User: What is the target?

Expert: It is a bacterial Dabb family protein, possibly a single domain of it. Every structure and binding effect discussed here is predicted by computation, not measured in a laboratory.

User: The binder is a nanobody, and both chains are numbered sequentially.

Target: MIKHVVFIKIKGAASDDEKLQDLKKLKEALDALAAQISQIKKFEVGINVSDSSSAYDLALIGEFDSKDDLETYRVHPEHKKVLDLISSIKGRTAVVDYEF

Starting binder: QVQLVESGGGSVQPGGSLRLSCVVSGYIFSIFAMGWFRQVPGKGLEWVSGILVRSGSTYYADSVKGRFTISQDNAKNTVYLQMNSLKPEDTAMYYCAAKRITEPGFDIEDYWGKGTQVTVSS

Computed backbone of the complex, before any changes:
């Protein structure tokens, strides 16, 4: 099985309110992927609550049966739309995928 | 347990319309998303449209955007798919699906109806 871990930091928001609205839109779009893409076996999306200078803004944790299923998710047209959303809000991502 | 019953399939000519219904019973407050998938014989299952139950946000595959509309009626525990401007390539078995996320494990649980046939031909 594959654990897919993603952290996202938004760099382009003009205000704290705009940042929160962008994060809520991103979280909803990510949650919708779990309904759209059958390869996703577990899926959790959370918005950061800490004040740490090292904190990212959002975390996604997903599980897939195989690397092939993760690739199917990664290239899925609906996932590409979420990548476009991340780009439009100047999101920076960090990713770890590991076998377990 | 969640149970799903589809209706509204049938045969229409190109350019016609159909409205699919999916009645949901059981643990309906635990469902986070409802949607429609379709399958042409000999081909894989294709996601068509979905709705997030709590927010009401709607999503569509590119192949149906602008032609199909998903909606929900919470009072009737029903999800609808209004299909307009139907094309021969929309011919498929249409399945209603419900998705639930368990806590604390965040497992995705899928529930499926039996399907309703849509046939678009002259």
């Amino acid at each position: 099985m594959i654990k897919h871990v993603v952290f996202i930091k938004i760099k382009g928001a003009a205000s704290d309110d705009e940042k929160l609205q962008d994060l809520k839109k991103l979280k909803e779009a990510l949650d919708a992927l779990a309904a759209q893409i059958s390869q996703i076996k577990k899926f959790e999306v959370g918005i950061n609550v800490s004040d740490s200078s090292s904190a990212y803004d959002l975390a996604l944790i997903g599980e897939f049966d195989s690397k092939d299923d993760l690739e199917t998710y990664r290239v899925h047209p609906e996932h590409k739309k979420v990548l476009d959303l991340i780009s439009s809000i100047k999101g920076r991502t960090a990713v770890v995928d590991y076998e377990f | 347990q969640v149970q799903l019953v589809e209706s509204g399939g049938g045969s229409v000519q190109p350019g016609g319309s159909l409205r699919l219904s999916c009645v949901v019973s059981g643990y309906i407050f635990s469902i986070f998303a409802m949607g429609w998938f379709r399958q042409v014989p000999g081909k894989g299952l294709e996601w068509v449209s979905g709705i997030l139950v709590r927010s009401g946000s709607t999503y569509y595959a590119d192949s149906v955007k602008g032609r199909f509309t998903i909606s929900q009626d919470n009072a009737k525990n029903t999800v609808y798919l209004q299909m307009n401007s139907l094309k021969p390539e929309d011919t498929a078995m249409y399945y209603c699906a419900a998705k639930r996320i368990t806590e604390p494990g965040f497992d995705i649980e899928d529930y499926w109806g039996k399907g309703t046939q849509v046939t678009v031909s002259s």

Where does it sit?

Expert: The site covers the target's helical residues between Glu28 and Gln36, loop residue Ile40, the strand from Lys41 to Glu44, and a second helical patch at Pro77, Glu78 and Lys81. The binder's CDR1 and CDR2 face the first helix, CDR3 runs along the strand, and the framework reaches the second patch.

User: For the first trial, rate binder Leu52 to Lys with Phe106 to Arg as positive, negative or null for predicted affinity.

Expert: Strongly negative, the prediction says, with no reliable placement of the binder. In CDR2, Leu52 rests against target Glu28 and Ala32. In CDR3, Phe106 lies on target Glu44 and hydrogen-bonds to Phe43, backbone to backbone. Despite the nearby glutamates, positive charges seem poor substitutes for these hydrophobic side chains.

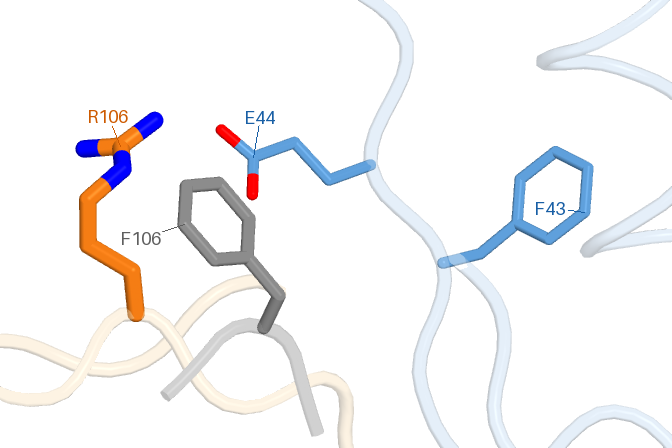
Phe106 to Arg, laid onto the earlier pose beside target Phe43 and Glu44, with the old side chain gray, the new one orange and target residues blue. Dashes in these pictures mark polar contacts in a single prediction; the text follows the consensus of the predictions, so the two can differ.

User: Would Leu52 to Ala with Ser57 to Pro improve on the baseline?

Expert: No, a large setback is predicted, and the pose becomes uncertain. Alanine has little reach toward target Glu28 and Ala32, while proline cannot donate the hydrogen bond that CDR2's Ser57 gives to Glu28. Either loss could be responsible.

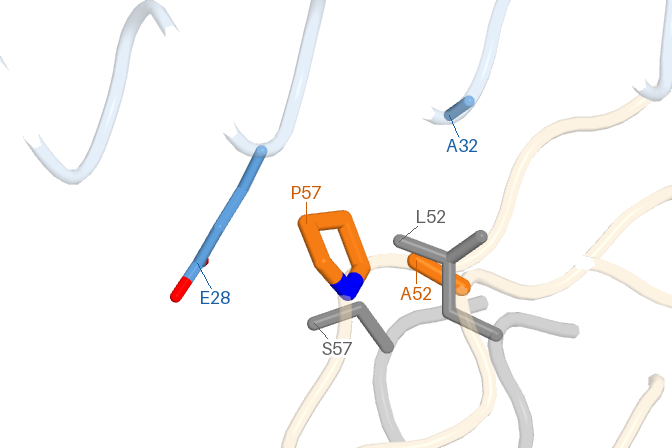
Leu52 to Ala and Ser57 to Pro, with target Glu28 and Ala32.

User: Does Ser57 to Thr with Asp107 to Arg impair binding?

Expert: No, predicted binding improves, and this becomes the baseline. Thr57 keeps the hydrogen bond to target Glu28 and adds packing there, plausibly through its methyl group. In CDR3, Arg107 still leans on target Lys42 but gives up aspartate's salt bridge. That bridge looks dispensable, though neither edit can be credited alone.

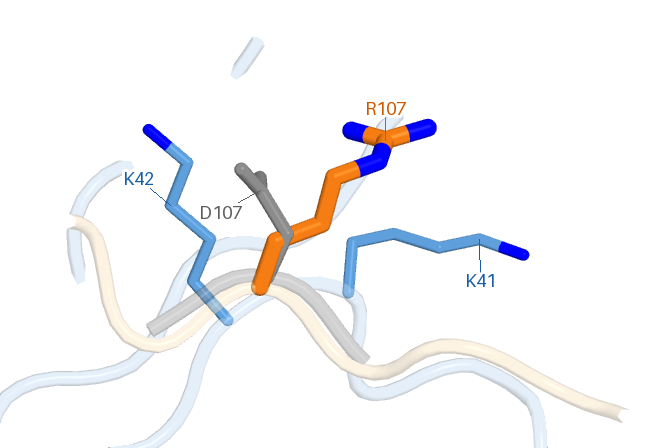
Asp107 to Arg, with target Lys41 and Lys42.

User: With Phe32 to Leu and Ile101 to Lys, does the binder become less sticky?

Expert: Yes, less sticky in the model. CDR1's Phe32 covers target Ala34 and Ala35, whereas leucine only grazes Asp31 and Ala34. CDR3's residue 101 trades a faint touch on target Phe43 for a salt bridge to Asp31, and binder Ile108 gains contact with target Ala34. These gains apparently fall short.

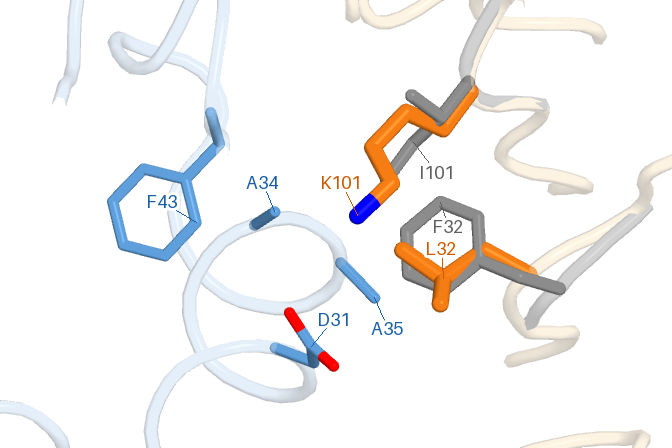
Phe32 to Leu and Ile101 to Lys, with target Asp31, Ala34, Ala35 and Phe43.

User: Can you tell me whether Lys99 to Arg with Arg107 to Leu damages the interface?

Expert: Yes, predicted binding suffers badly, leaving no dependable pose. CDR3's Lys99 lies against target Ala35, where arginine's broader tip may fit poorly. Leucine also replaces the arginine beside target Lys42, so the cause is unresolved.

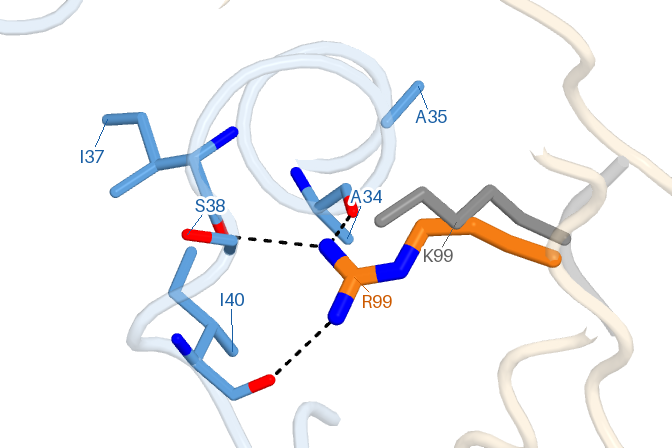
Lys99 to Arg, with target Ala34, Ala35, Ile37, Ser38 and Ile40.

User: Is weaker binding predicted for Thr57 to His with Phe106 to Ile?

Expert: Yes, much weaker binding is predicted, and the model cannot settle on a placement. Histidine may be too bulky to reproduce threonine's hydrogen bond to target Glu28. Isoleucine stays hydrophobic but lacks the flat ring that lies over target Glu44.

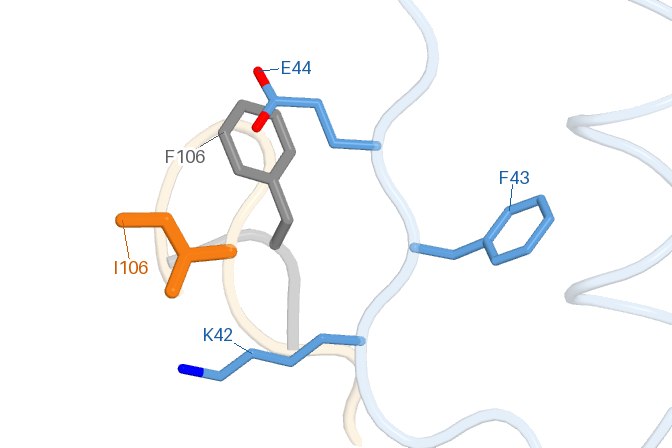
Phe106 to Ile, with target Lys42, Phe43 and Glu44.

User: How does Lys99 to Trp with Phe106 to Asn rate for predicted affinity?

Expert: Very negative, most likely, with no trustworthy predicted pose. Tryptophan puts a rigid ring where a slender lysine meets target Ala35, and asparagine offers target Glu44 far less surface than phenylalanine does.

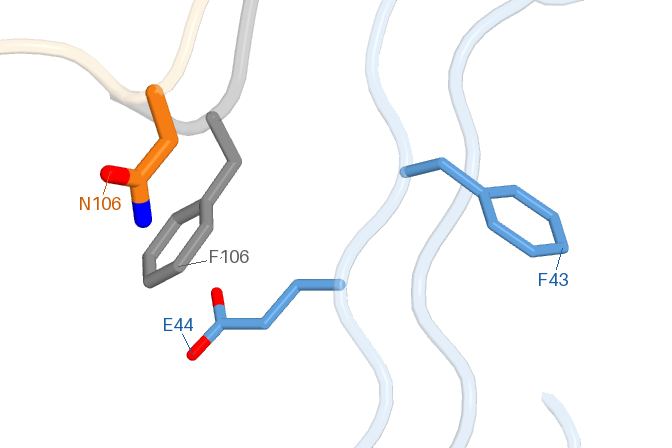
Phe106 to Asn, with target Phe43 and Glu44.

User: Would swapping in Ser55 to Gly and Arg107 to Gly give a better binder?

Expert: No, the prediction is a major setback, without a clear binding position. CDR2 loses the Ser55 hydroxyl that bonds to target Glu28, and CDR3 loses a side chain against target Lys42. Glycine may also loosen both loops.

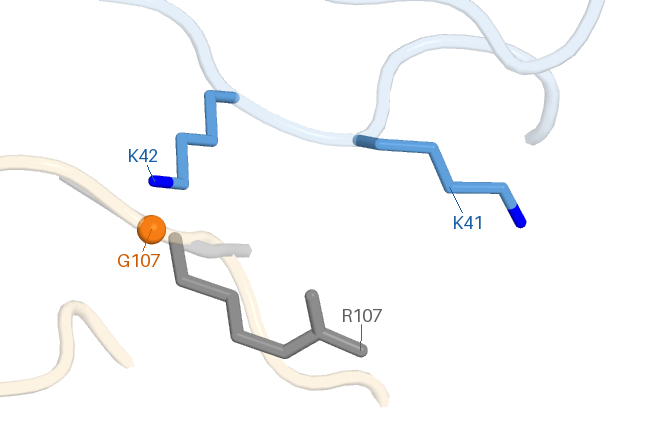
Arg107 to Gly, with target Lys41 and Lys42.

User: Does Ala33 to Val with Leu52 to Ile impair binding?

Expert: Yes, severely in the prediction, and the docking becomes unreliable. CDR1's Ala33 just brushes target Ala35, so valine could crowd that spot. Isoleucine matches leucine's size but branches nearer the backbone, which may spoil the fit against target Glu28 and Ala32.

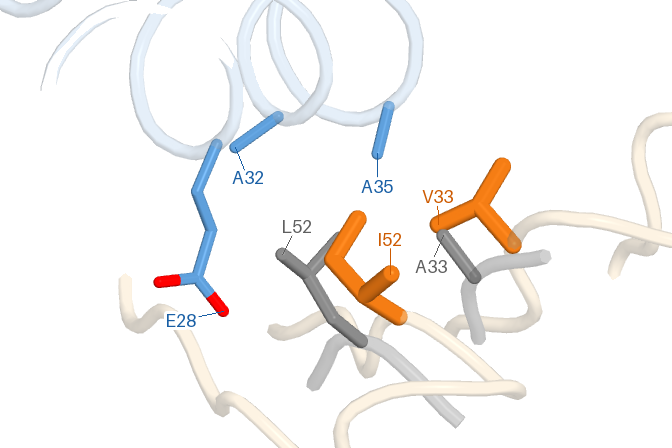
Ala33 to Val and Leu52 to Ile, with target Glu28, Ala32 and Ala35.

User: Is the variant with Ile101 to Leu and Arg107 to Leu less sticky?

Expert: Yes, it is predicted to be less sticky. Leu101 still skims target Phe43 and Leu107 still meets target Lys42. Binder Phe32 loses target Ala35 while binder Ile108 gains target Ala34, which hardly explains the decline. Since a pose survives with Leu107 here, Arg99 probably contributed to the earlier collapse.

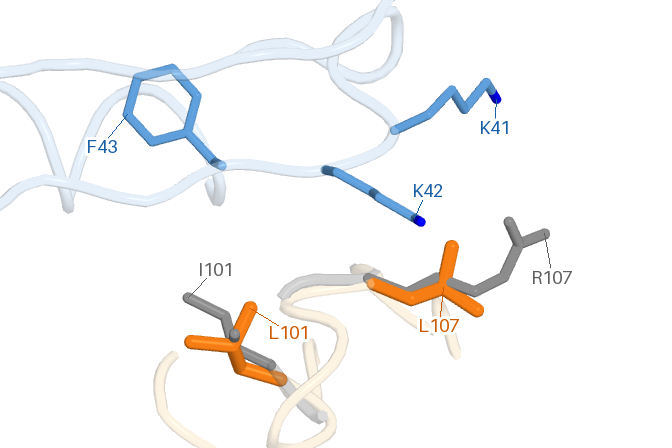
Ile101 to Leu and Arg107 to Leu, with target Lys41, Lys42 and Phe43.

User: Does Tyr59 to Lys with Phe106 to Val damage the interface?

Expert: Yes, binding is expected to suffer greatly, and no convincing pose emerges. CDR2's Tyr59 covers target Ala32, and Phe106 covers target Glu44. A flexible lysine and a small valine probably cannot replace those broad rings.

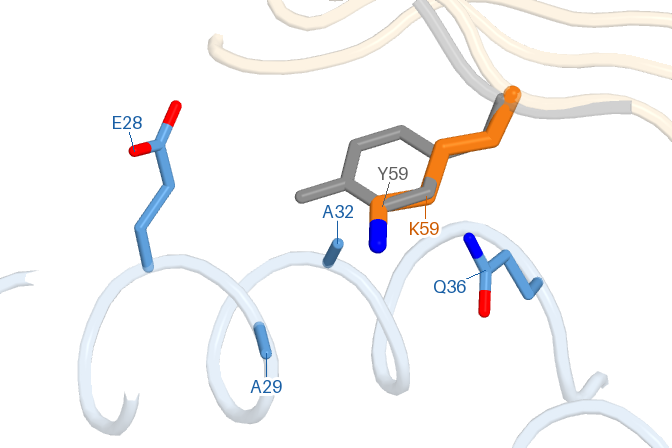
Tyr59 to Lys, with target Glu28, Ala29, Ala32 and Gln36.

User: Would one expect Ile28 to Thr with Gly105 to Glu to bind less well than the baseline?

Expert: No, better binding is expected, and both edits carry forward. Binder position 28, in CDR1, has no lasting target contact either way, and CDR3's position 105 still only grazes target Lys42. Binder Ile108 gains contact with target Ala34. Replacing glycine might steady the loop, but the contacts offer little explanation.

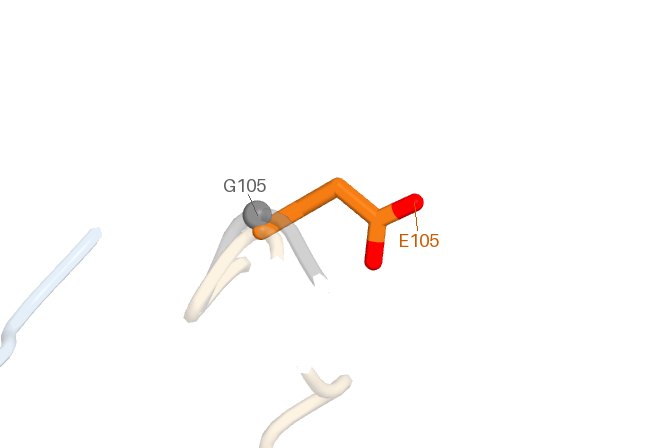
Gly105 to Glu, with no target residue close enough to be drawn.

User: Rate Leu52 to Phe with Tyr59 to His for predicted affinity.

Expert: Strongly negative, by prediction. Phe52 keeps target Ala32 but loses Glu28, and His59 only brushes target Ala32 and Gln36. Binder Ser55 and Thr57 lose their hydrogen bonds to target Glu28, and binder Phe32 leaves target Ala35. The altered ring sizes seem to unseat CDR2.

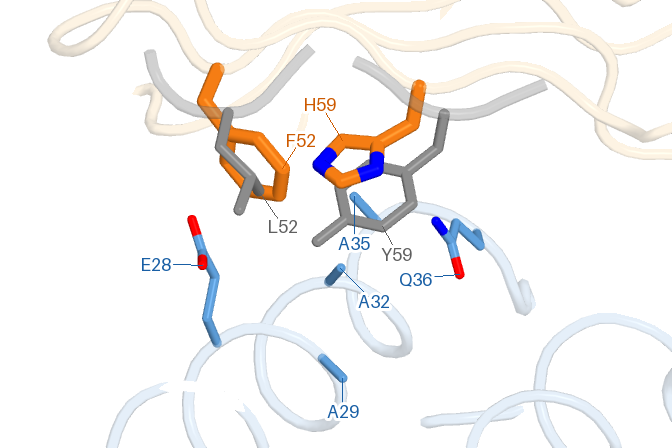
Leu52 to Phe and Tyr59 to His, with target Glu28, Ala29, Ala32, Ala35 and Gln36.

User: Would Thr57 to Lys with Tyr59 to Ile be an improvement?

Expert: No, the model shows a large setback. Lys57 replaces the hydrogen bond to target Glu28 with a salt bridge and packing, but binder Leu52 loses that residue. Ile59 meets target Gln36 instead of Ala32, and binder Lys65 nears the like-charged target Lys81. The bridge apparently cannot offset the disturbed fit.

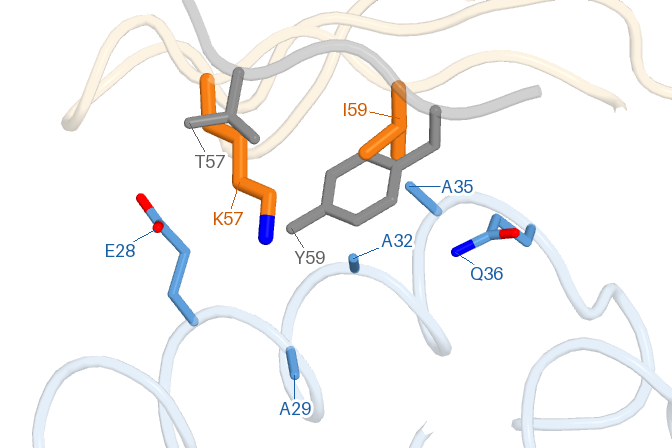
Thr57 to Lys and Tyr59 to Ile, with target Glu28, Ala29, Ala32, Ala35 and Gln36.

User: Is binding impaired by Leu52 to Val with Glu105 to Arg?

Expert: Yes, predicted binding is heavily impaired. Valine, probably too short, holds neither target Glu28 nor Ala32. Arg105 gains a backbone hydrogen bond with target Lys42, but binder Phe32 loses target Ala35, and binder Lys65 again approaches target Lys81.

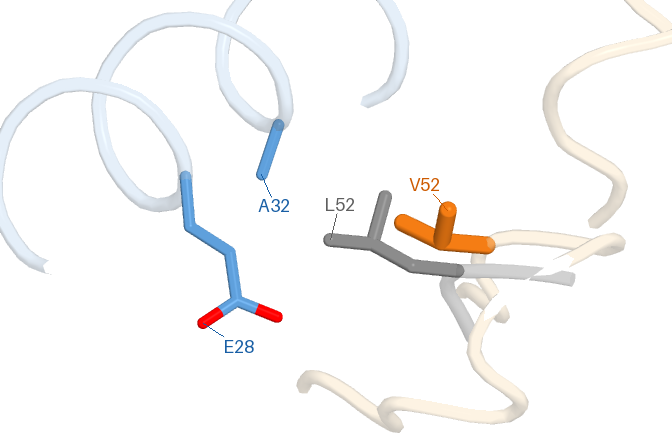
Leu52 to Val, with target Glu28 and Ala32.

User: Do Ile31 to Phe and Phe32 to Leu make the binder less sticky?

Expert: No, it is predicted to become stickier, making this the baseline. Binder residue 31, in CDR1, has no steady contact before or after. Leu32 settles against target Asp31 in place of Ala34 and Ala35, and binder Ile108 loses target Ala34. The contacts leave the gain unclear. Leu32 fared worse alongside Lys101, so its value may depend on context.

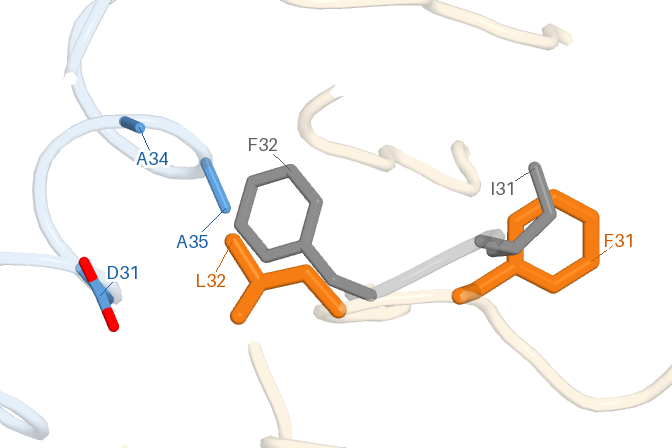
Ile31 to Phe and Phe32 to Leu, with target Asp31, Ala34 and Ala35.

User: Can you say whether Ile101 to Phe with Arg107 to Gln damages the interface?

Expert: Yes, binding likely suffers sharply, as the predicted pose is no longer credible. Ile101 only skims target Ala34 and Phe43, and Arg107 target Lys41 and Lys42. Such light contacts don't explain the drop, though phenylalanine might crowd CDR3.

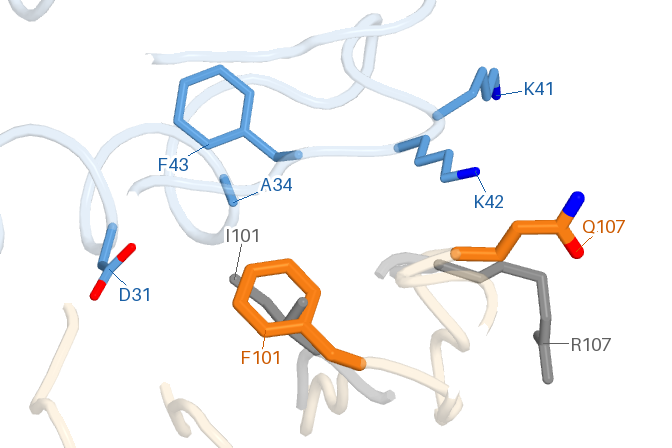
Ile101 to Phe and Arg107 to Gln, with target Asp31, Ala34, Lys41, Lys42 and Phe43.

User: Is weaker binding expected with Leu32 to Thr and Arg107 to His?

Expert: Yes, weaker binding is predicted. The shorter, polar Thr32 loses target Asp31. His107 turns a faint contact with target Lys42 into packing and a hydrogen bond, and binder Ile101 picks up target Asp31, yet these additions seemingly do not compensate.

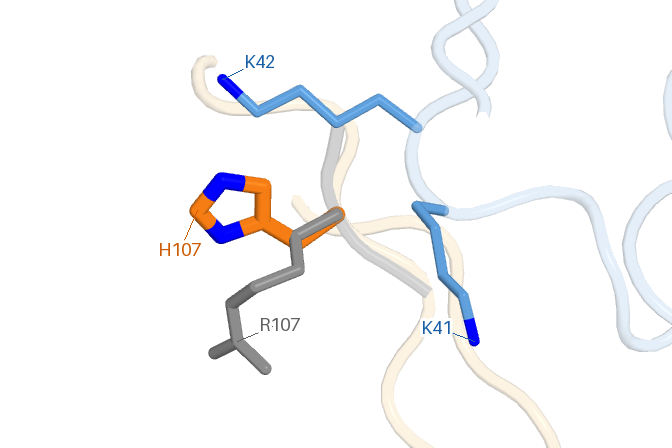
Arg107 to His, with target Lys41 and Lys42.

User: Which design is best overall, and what does this target want?

Expert: The best combines Ile28 to Thr, Ile31 to Phe, Phe32 to Leu, Ser57 to Thr, Gly105 to Glu and Asp107 to Arg. It is predicted to bind far better than the start, with a confidently modelled interface.

Final binder: QVQLVESGGGSVQPGGSLRLSCVVSGYTFSFLAMGWFRQVPGKGLEWVSGILVRSGTTYYADSVKGRFTISQDNAKNTVYLQMNSLKPEDTAMYYCAAKRITEPEFRIEDYWGKGTQVTVSS

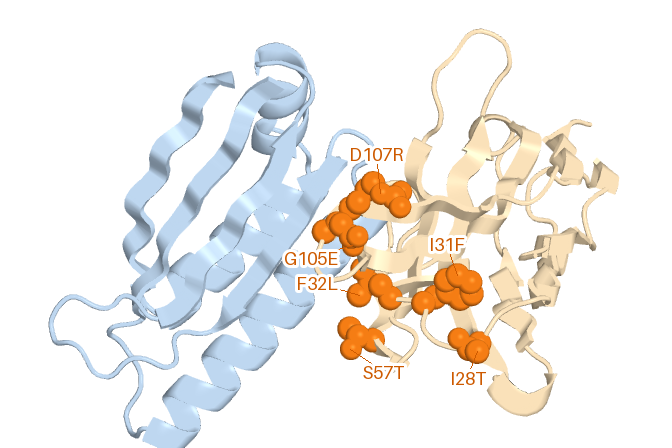
The final complex, with the target pale blue, the binder pale orange and side chains that differ from the start as orange spheres.

At the target's first helix, the predictions favor small hydroxyl side chains at binder positions 55 and 57 for Glu28, leucine at 52 and tyrosine at 59 over Ala32, a slender lysine at 99 against Ala35, and a sizeable hydrophobic residue at 32.

Along the target's strand, they favor keeping binder Phe106 and Ile108, whose backbones bond to target Phe43 and Lys41. In the framework, Trp47 meets target Gln36 and Glu78, while Tyr60's backbone and Asp62's charge engage target Lys81. Those framework residues and Ile108 are untested.

Edits come in pairs, so individual blame is uncertain, but every variant altering binder position 52, 59, 99 or 106 fares far worse. The predictions favor preserving those shapes, and avoiding trades of close packing for a new salt bridge.